# Shaping a minibinder for a Xenopus GIY-YIG protein

The target, a GIY-YIG domain-containing protein from Xenopus laevis: MYRCKGCAQCRYVLTGPVFDHPHRDQKYQIRGYNTCDTNFAVYMLVCPCGLVYVGETTQKVKDRFSQHRSTIHTGNRSLSVSRHCLEQGHTSDELKFRVIQHVPPLKRGGDRALALKRAEVKWIDRLGTLSPQGLNRDFDLHLFL

The starting minibinder, 63 residues long: QKDFWKDVEEAKELIPKIENPKLAKLFKKLLEEAKKESGDGDEEDIAILIRIIERIIPLRKQQ

Predicted complex (target, then binder):
């Protein structure tokens, strides 16, 4: 992933073409050119304690990340990432992110948002990010969370 | 590939055990999409769904 160099979220970007599995000595390649402006993306939030959250966004990843940071400094304890950060004393400035997959437009049409959810579920399983090993909860897969 | 269709039937039995109806509906949609992808190297998709569903259904976690 690369910084767009034109937004307030660039300093929180975990740059590079690879990322590590959170629990194993395994590396994954990030395909394509992905920046803060990438939309229809599966992304990874990394807490300073090492716990990981996997999410998806149809909007630009910088805007979704800004929302995650806002939930922390407004004290919202109803969401998995912000509750963890508030309970552990992590600040919104300590959270980092990267795009791990872009879901392109479907060649034959169809439900791109569902394809994005499918990609998210596969990464959650692959990376083992469900609680307690990571920050994902079952309601985080809910379409209207 | 009889393991694929065995996994499809297992997922169909597990999905109704999901307490959240919107989450159950999501997994129904994901199962149908994974069935369309059979033969394209996405055979693991159904197994992934089963693993995730088993982590979120409450009856097994209360034991």

The binder lays helices 2 and 3 against a largely helical site. Helix 2 meets target Leu114, Lys117, Arg118 and the region around Leu141, while helix 3 runs past Val121, Lys122 and Asp125 toward the Leu130 loop. Throughout, residues numbered above 100 belong to the target and the rest to the binder.

All structures and binding outcomes here are computed, not measured. Each candidate is compared with the parent sequence, the best design up to that point.

## The target helix and its flanks

What does Arg51Ile do, given that Arg51 forms a salt bridge with target Asp125? It is predicted to impair binding severely, and no reliable pose emerges. Isoleucine cannot pair with a carboxylate, so the lost bridge is the likely cause.

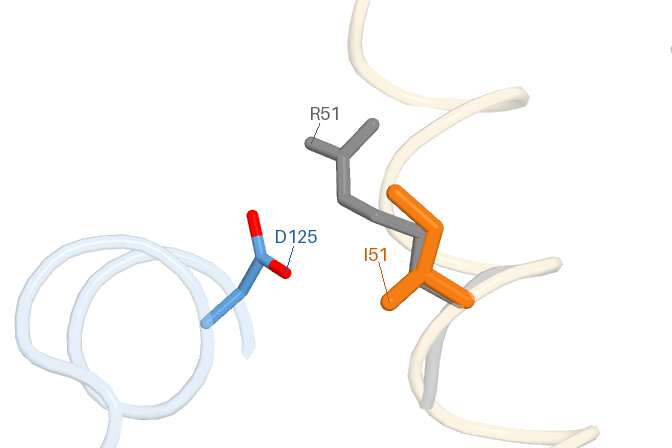
Arg51Ile laid onto the parent's pose near target Asp125, with the old side chain gray, the new one orange and the target blue. Each close-up shows one of several predicted models, with close polar atoms joined by dashes; the discussion ignores those that don't recur across predictions.

How does Leu30Val fare, where the leucine rests against target Leu114 and Arg118? Predicted binding falls sharply, and the binder's placement becomes uncertain. Valine is shorter and branches near the backbone, so it may not reach the target helix.

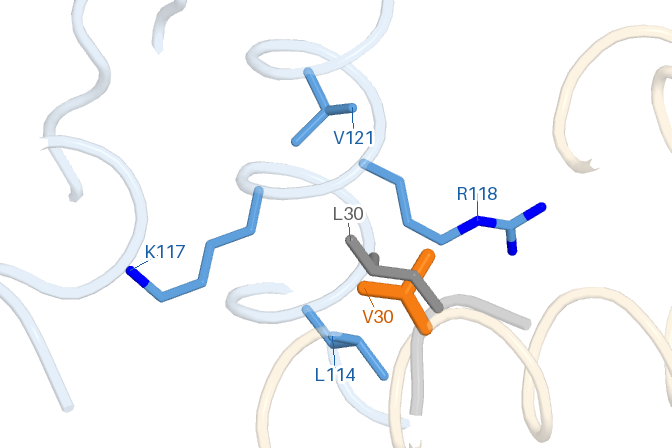
Leu30Val with target Leu114, Lys117, Arg118 and Val121.

What about Lys29Phe + Glu33Trp, replacing two helix 2 residues that touch target Leu114? The pair is predicted to be strongly deleterious, leaving no dependable pose. Large rings may crowd this edge, or the binder may miss the charges; neither edit is tested alone.

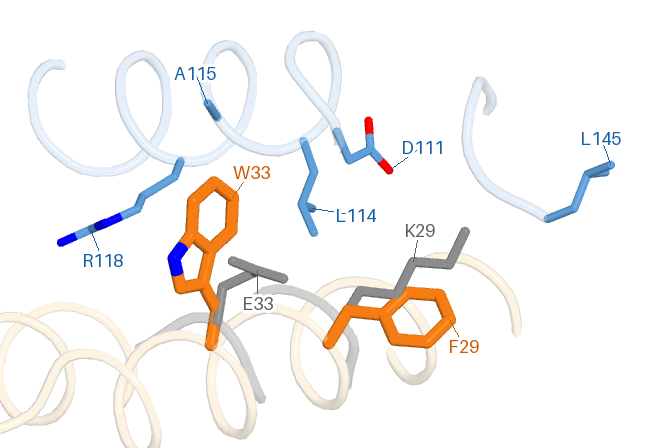
Lys29Phe + Glu33Trp near target Asp111, Leu114, Ala115 and Arg118.

Glu37 pairs with target Arg118, and Ile56 touches Asp138. Arg55 lies against Leu130 and hydrogen-bonds to Gln133 and the Ser131 backbone. What follows from Glu37Asp + Arg55Leu + Ile56Phe? This candidate is predicted to diminish binding greatly, and its contacts are uncertain. Leucine cannot make arginine's hydrogen bonds, although the shorter acid or the bulky ring could also be responsible.

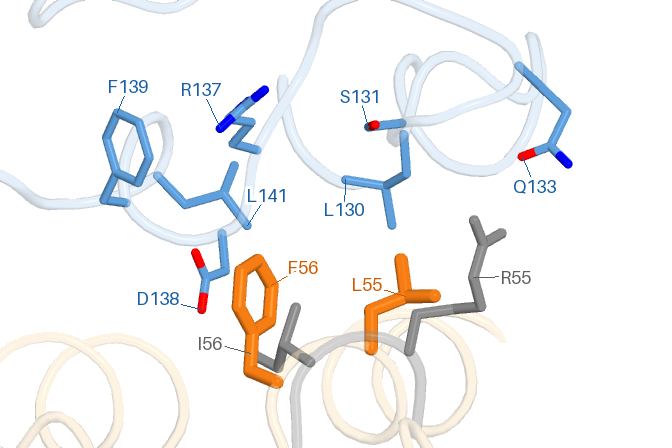
Arg55Leu + Ile56Phe laid onto the parent's pose near target Leu130, Ser131, Gln133 and Asp138.

## The patch around Leu141 and His142

Does Lys22Ser matter, given that the lysine leans on target His142? It is predicted to be about neutral, and the parent sequence stays. Ser22 makes no lasting contact, and binder Leu23 loses touch with Asp138, suggesting that both contacts contribute little here.

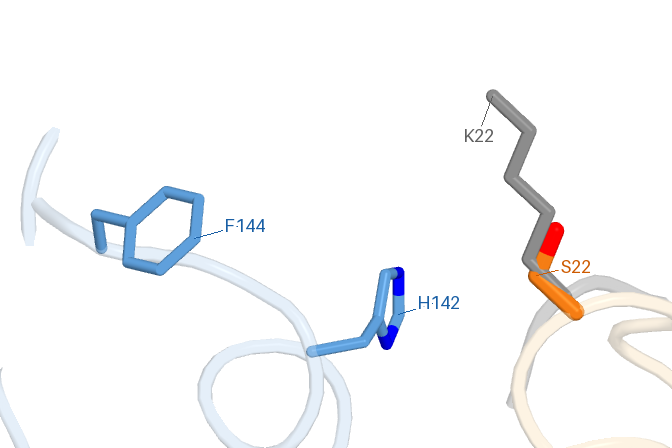
Lys22Ser with target His142 and Phe144.

Leu23 and Phe27 both meet target Leu141, Leu23 also touches Asp138, and Glu33 sits against Leu114. How does Leu23Val + Phe27His + Glu33Leu compare? It is predicted to impair binding heavily, with no trustworthy pose. A smaller residue at 23 and a more polar ring at 27 plausibly weaken the hydrophobic cover over Leu141.

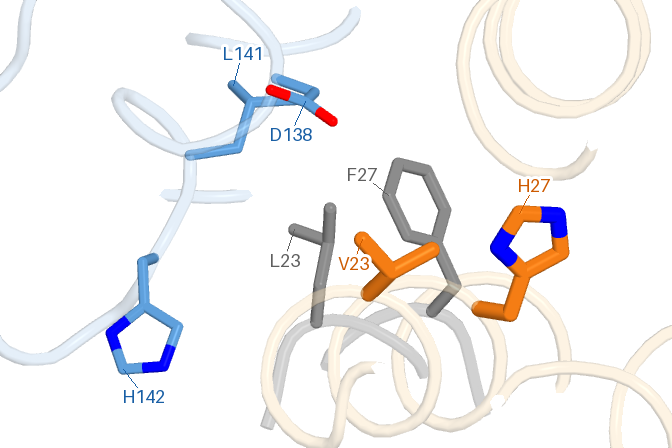
Leu23Val + Phe27His laid onto the parent's pose near target Asp138, Leu141 and His142.

What happens with Lys22Trp + Phe27Ile + Ile56Arg, at positions touching target His142, Leu141 and Asp138 respectively? The prediction is strongly deleterious, and the complex is poorly defined. Arginine could in principle pair with Asp138, but disturbed nonpolar packing may outweigh any such gain.

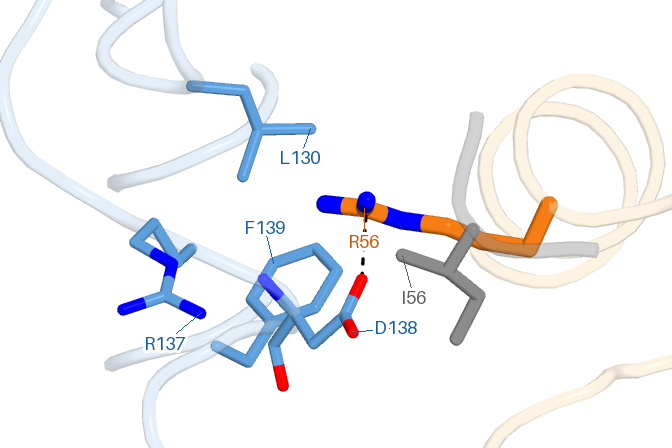
Ile56Arg with target Leu130, Arg137, Asp138 and Phe139.

Leu23 contacts target Asp138 and Leu141, Leu26 contacts Lys117 and Leu141, and Asp45 bridges to Lys122. Where does Leu23Arg + Leu26Ile + Asp45Gly lead? It is predicted to diminish binding, and no clear pose results. Charge beside Leu141 may be unwelcome, while glycine removes a salt bridge and tends to loosen helices.

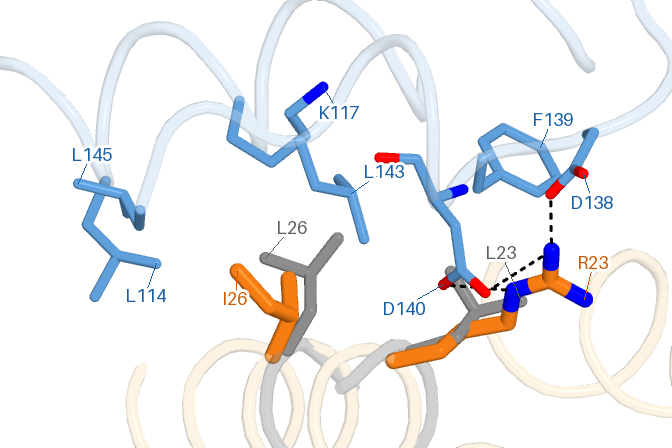
Leu23Arg + Leu26Ile near target Leu114, Lys117, Asp138 and Asp140.

## The face around Val121

What comes of Lys29Met + Leu30Tyr, where both original residues touch target Leu114 and Leu30 also meets Arg118? A large loss of binding is predicted, without a reliable placement. The rigid tyrosine ring may fit badly against the target helix, though its effect cannot be separated from that of Met29.

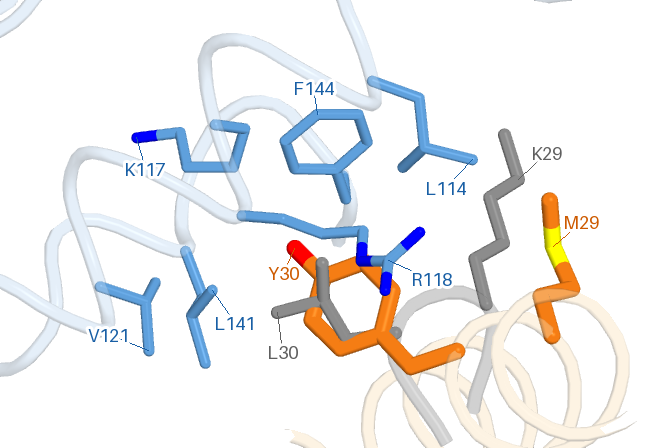
Lys29Met + Leu30Tyr near target Leu114, Lys117, Arg118 and Val121.

Ile52 lies against target Asp125, so what does Ile52Asp do? It is predicted to be highly deleterious, and the pose becomes doubtful. The edit probably sets like charges side by side while removing hydrophobic surface from helix 3.

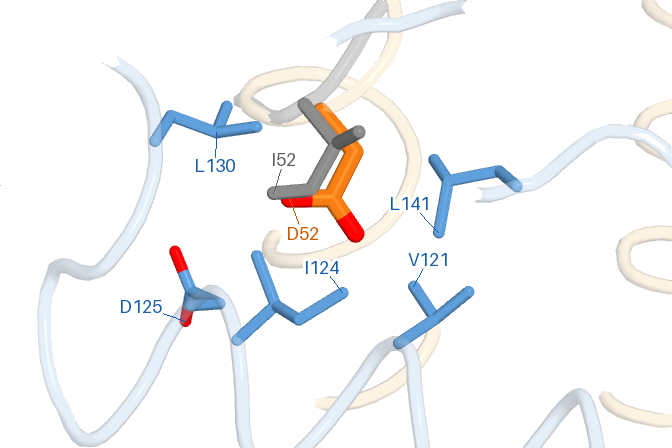
Ile52Asp laid onto the parent's pose near target Val121, Ile124 and Asp125.

Ile48 spans target Val121, Lys122 and Asp125, while Arg55 engages Leu130, Ser131 and Gln133. How does Ile48Arg + Arg55Tyr perform? It is predicted to impair binding drastically, and no convincing complex appears. Arg48 may be repelled by Lys122, and tyrosine is unlikely to reproduce arginine's hydrogen bonds to the loop.

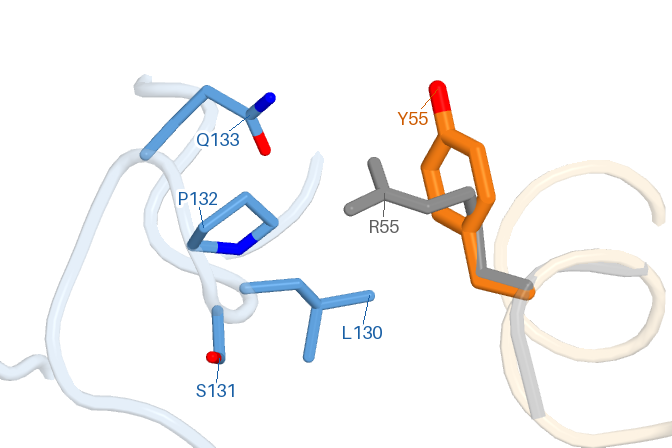
Arg55Tyr laid onto the parent's pose near target Leu130, Ser131, Pro132 and Gln133.

What does Leu30Met make of the leucine's place against target Leu114 and Arg118? It is predicted to improve binding and becomes the parent sequence. Met30 contacts Lys117, Arg118 and Val121; binder Glu33 trades Leu114 for Arg118, and Leu23 leaves Asp138. A long, flexible, unbranched chain probably reaches Val121 while fitting along the hydrocarbon stems of the basic residues.

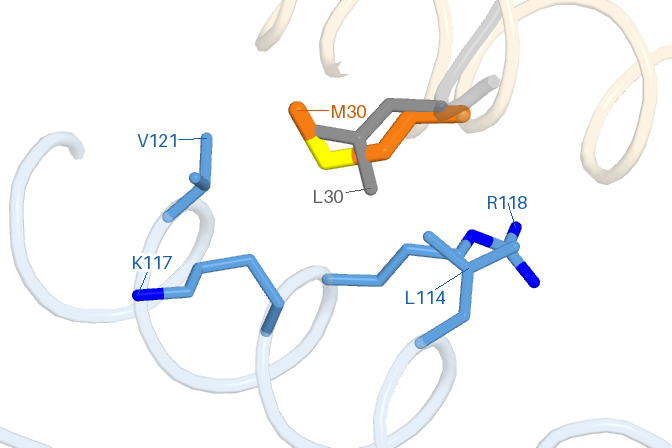
Leu30Met with target Leu114, Lys117, Arg118 and Val121.

Leu26 now touches target Lys117 and Leu145, and Leu49 only grazes Val121. What is the effect of Leu26Phe + Leu49Phe? The pair is predicted to diminish binding. Phe26 reaches Leu114, Lys117, Val121 and Phe144, and Phe49 meets Arg118 and Val121. Despite further gains nearby, Met30 loses Lys117, Glu33 loses Arg118 and Ile56 loses Asp138, so the rings may displace better-fitting contacts.

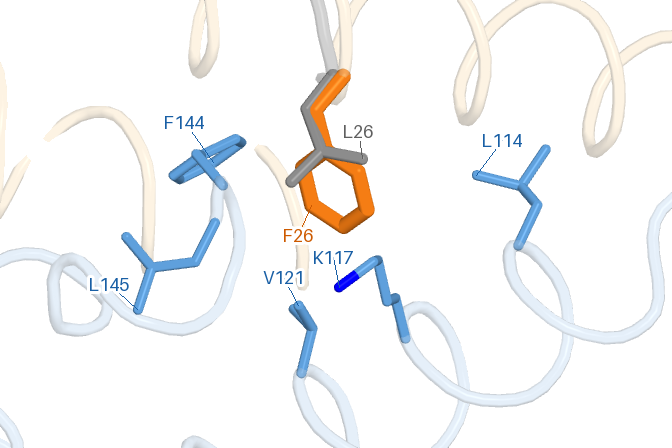
Leu26Phe with target Leu114, Lys117, Val121, Phe144 and Leu145.

Ala34 just brushes target Arg118, Asp45 now pairs with Arg118 and Lys122, and Arg60 has no consistent target partner. What does Ala34Val + Asp45Glu + Arg60Gln bring? It is predicted to boost binding, and all three edits are carried forward. Glu45 keeps both bridges, while Val34 and Gln60 only skim Arg118 and Asp138 respectively. Binder Glu33 regains Leu114, and Gln63 gains a hydrogen bond to Asp138. Glutamate's reach may help, but the contacts single out no edit.

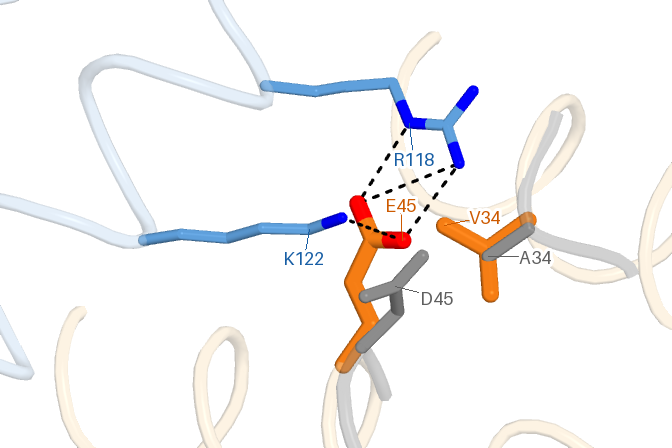
Ala34Val + Asp45Glu with target Arg118 and Lys122.

## Helix 2 and the target loops

Leu23 now meets target Asp138, Leu141 and His142, while Gln63 hydrogen-bonds to Asp138 and touches Phe139. How does Leu23Phe + Gln63Glu turn out? It is predicted to be strongly deleterious. Phe23 keeps Asp138 and Leu141 but exchanges His142 for Phe139, Glu63 disengages, and binder Asn20 loses a hydrogen bond to His142. Repulsion between Glu63 and Asp138, or crowding by the ring, could be responsible.

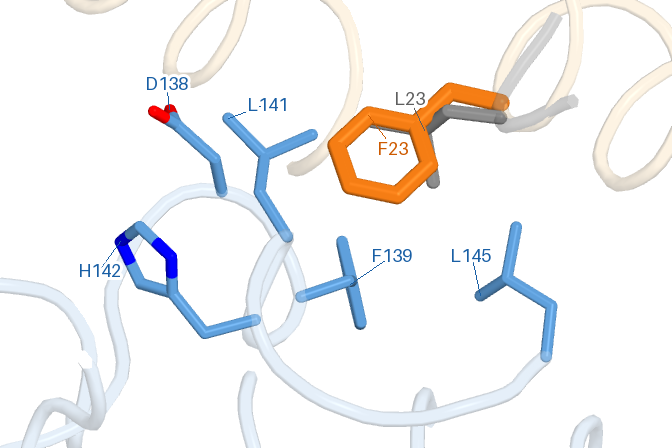
Leu23Phe near target Asp138, Phe139, Leu141 and His142.

What about Met30Trp + Arg55Lys, with Met30 on target Lys117, Arg118 and Val121, and Arg55 holding the Leu130 loop? The combination is predicted to impair binding severely. The binder shifts: Trp30 meets Arg118, Val121 and Leu141, Lys55 finds no stable partner, and Leu23 and Leu26 lose contacts. New salt bridges from Asp42 to Lys122 and Glu44 to Arg126 apparently cannot compensate. Tryptophan may be too bulky, and lysine lacks arginine's broad hydrogen-bonding head.

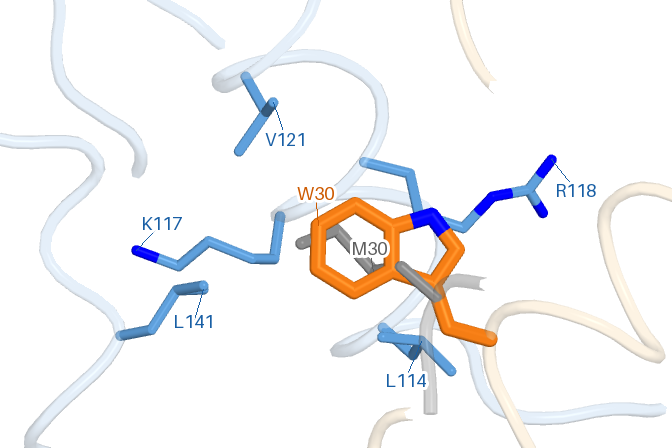
Met30Trp near target Lys117, Arg118, Val121 and Leu141.

Lys22 currently has no lasting target contact, and Leu23 touches Asp138, Leu141 and His142. What results from Lys22Glu + Leu23Ile? The pair is predicted to be beneficial and is kept. Glu22 meets His142, and Ile23 contacts Leu141 and His142. Binder Ile56 gains Leu130 and Leu59 gains Asp138, although Asn20 loses its bond to His142. Isoleucine's shape may let helix 3 settle closer, but either edit could account for the gain.

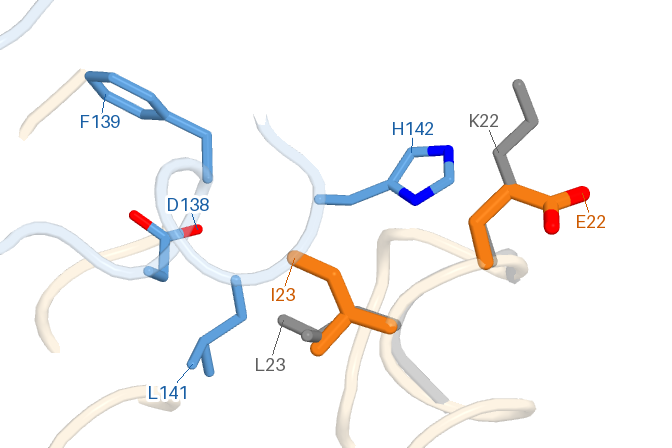
Lys22Glu + Leu23Ile with target Asp138, Phe139, Leu141 and His142.

## The whole interface

The best design carries Lys22Glu + Leu23Ile + Leu30Met + Ala34Val + Asp45Glu + Arg60Gln. It is predicted to bind far better than the start, with a confidently modelled interface.

Its sequence: QKDFWKDVEEAKELIPKIENPEIAKLFKKMLEEVKKESGDGDEEEIAILIRIIERIIPLQKQQ

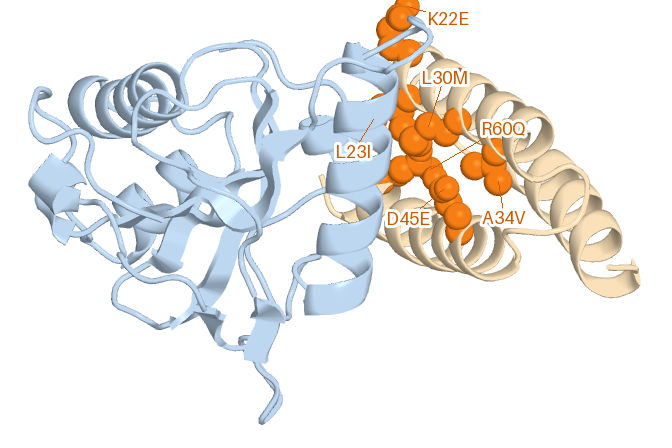
The final complex, with the target pale blue, the binder pale orange and side chains that differ from the start as orange spheres.

The predictions favor a nonpolar center of moderately sized side chains. On helix 2, flexible Met30 reaches target Val121, while Ile23, Leu26 and Phe27 cover Leu141. On helix 3, Ile48 and Ile52 lie across the stretch from Val121 to Asp125, and Ile56 and Leu59 meet Leu130 and Asp138.

Around that center, they favor complementary polar groups: acids at binder positions 37 and 45 facing the Arg118 and Lys122 patch, Arg51 for Asp125, and Arg55 for the Ser131 backbone and Gln133. Position 22 appears more tolerant.

They argue against shortening residue 30 to valine, making residue 51 hydrophobic or placing an acid at 52. Less directly, because the edits come in combinations, they also disfavor replacing Arg55 and adding aromatic bulk along helix 2, even where it creates new contacts.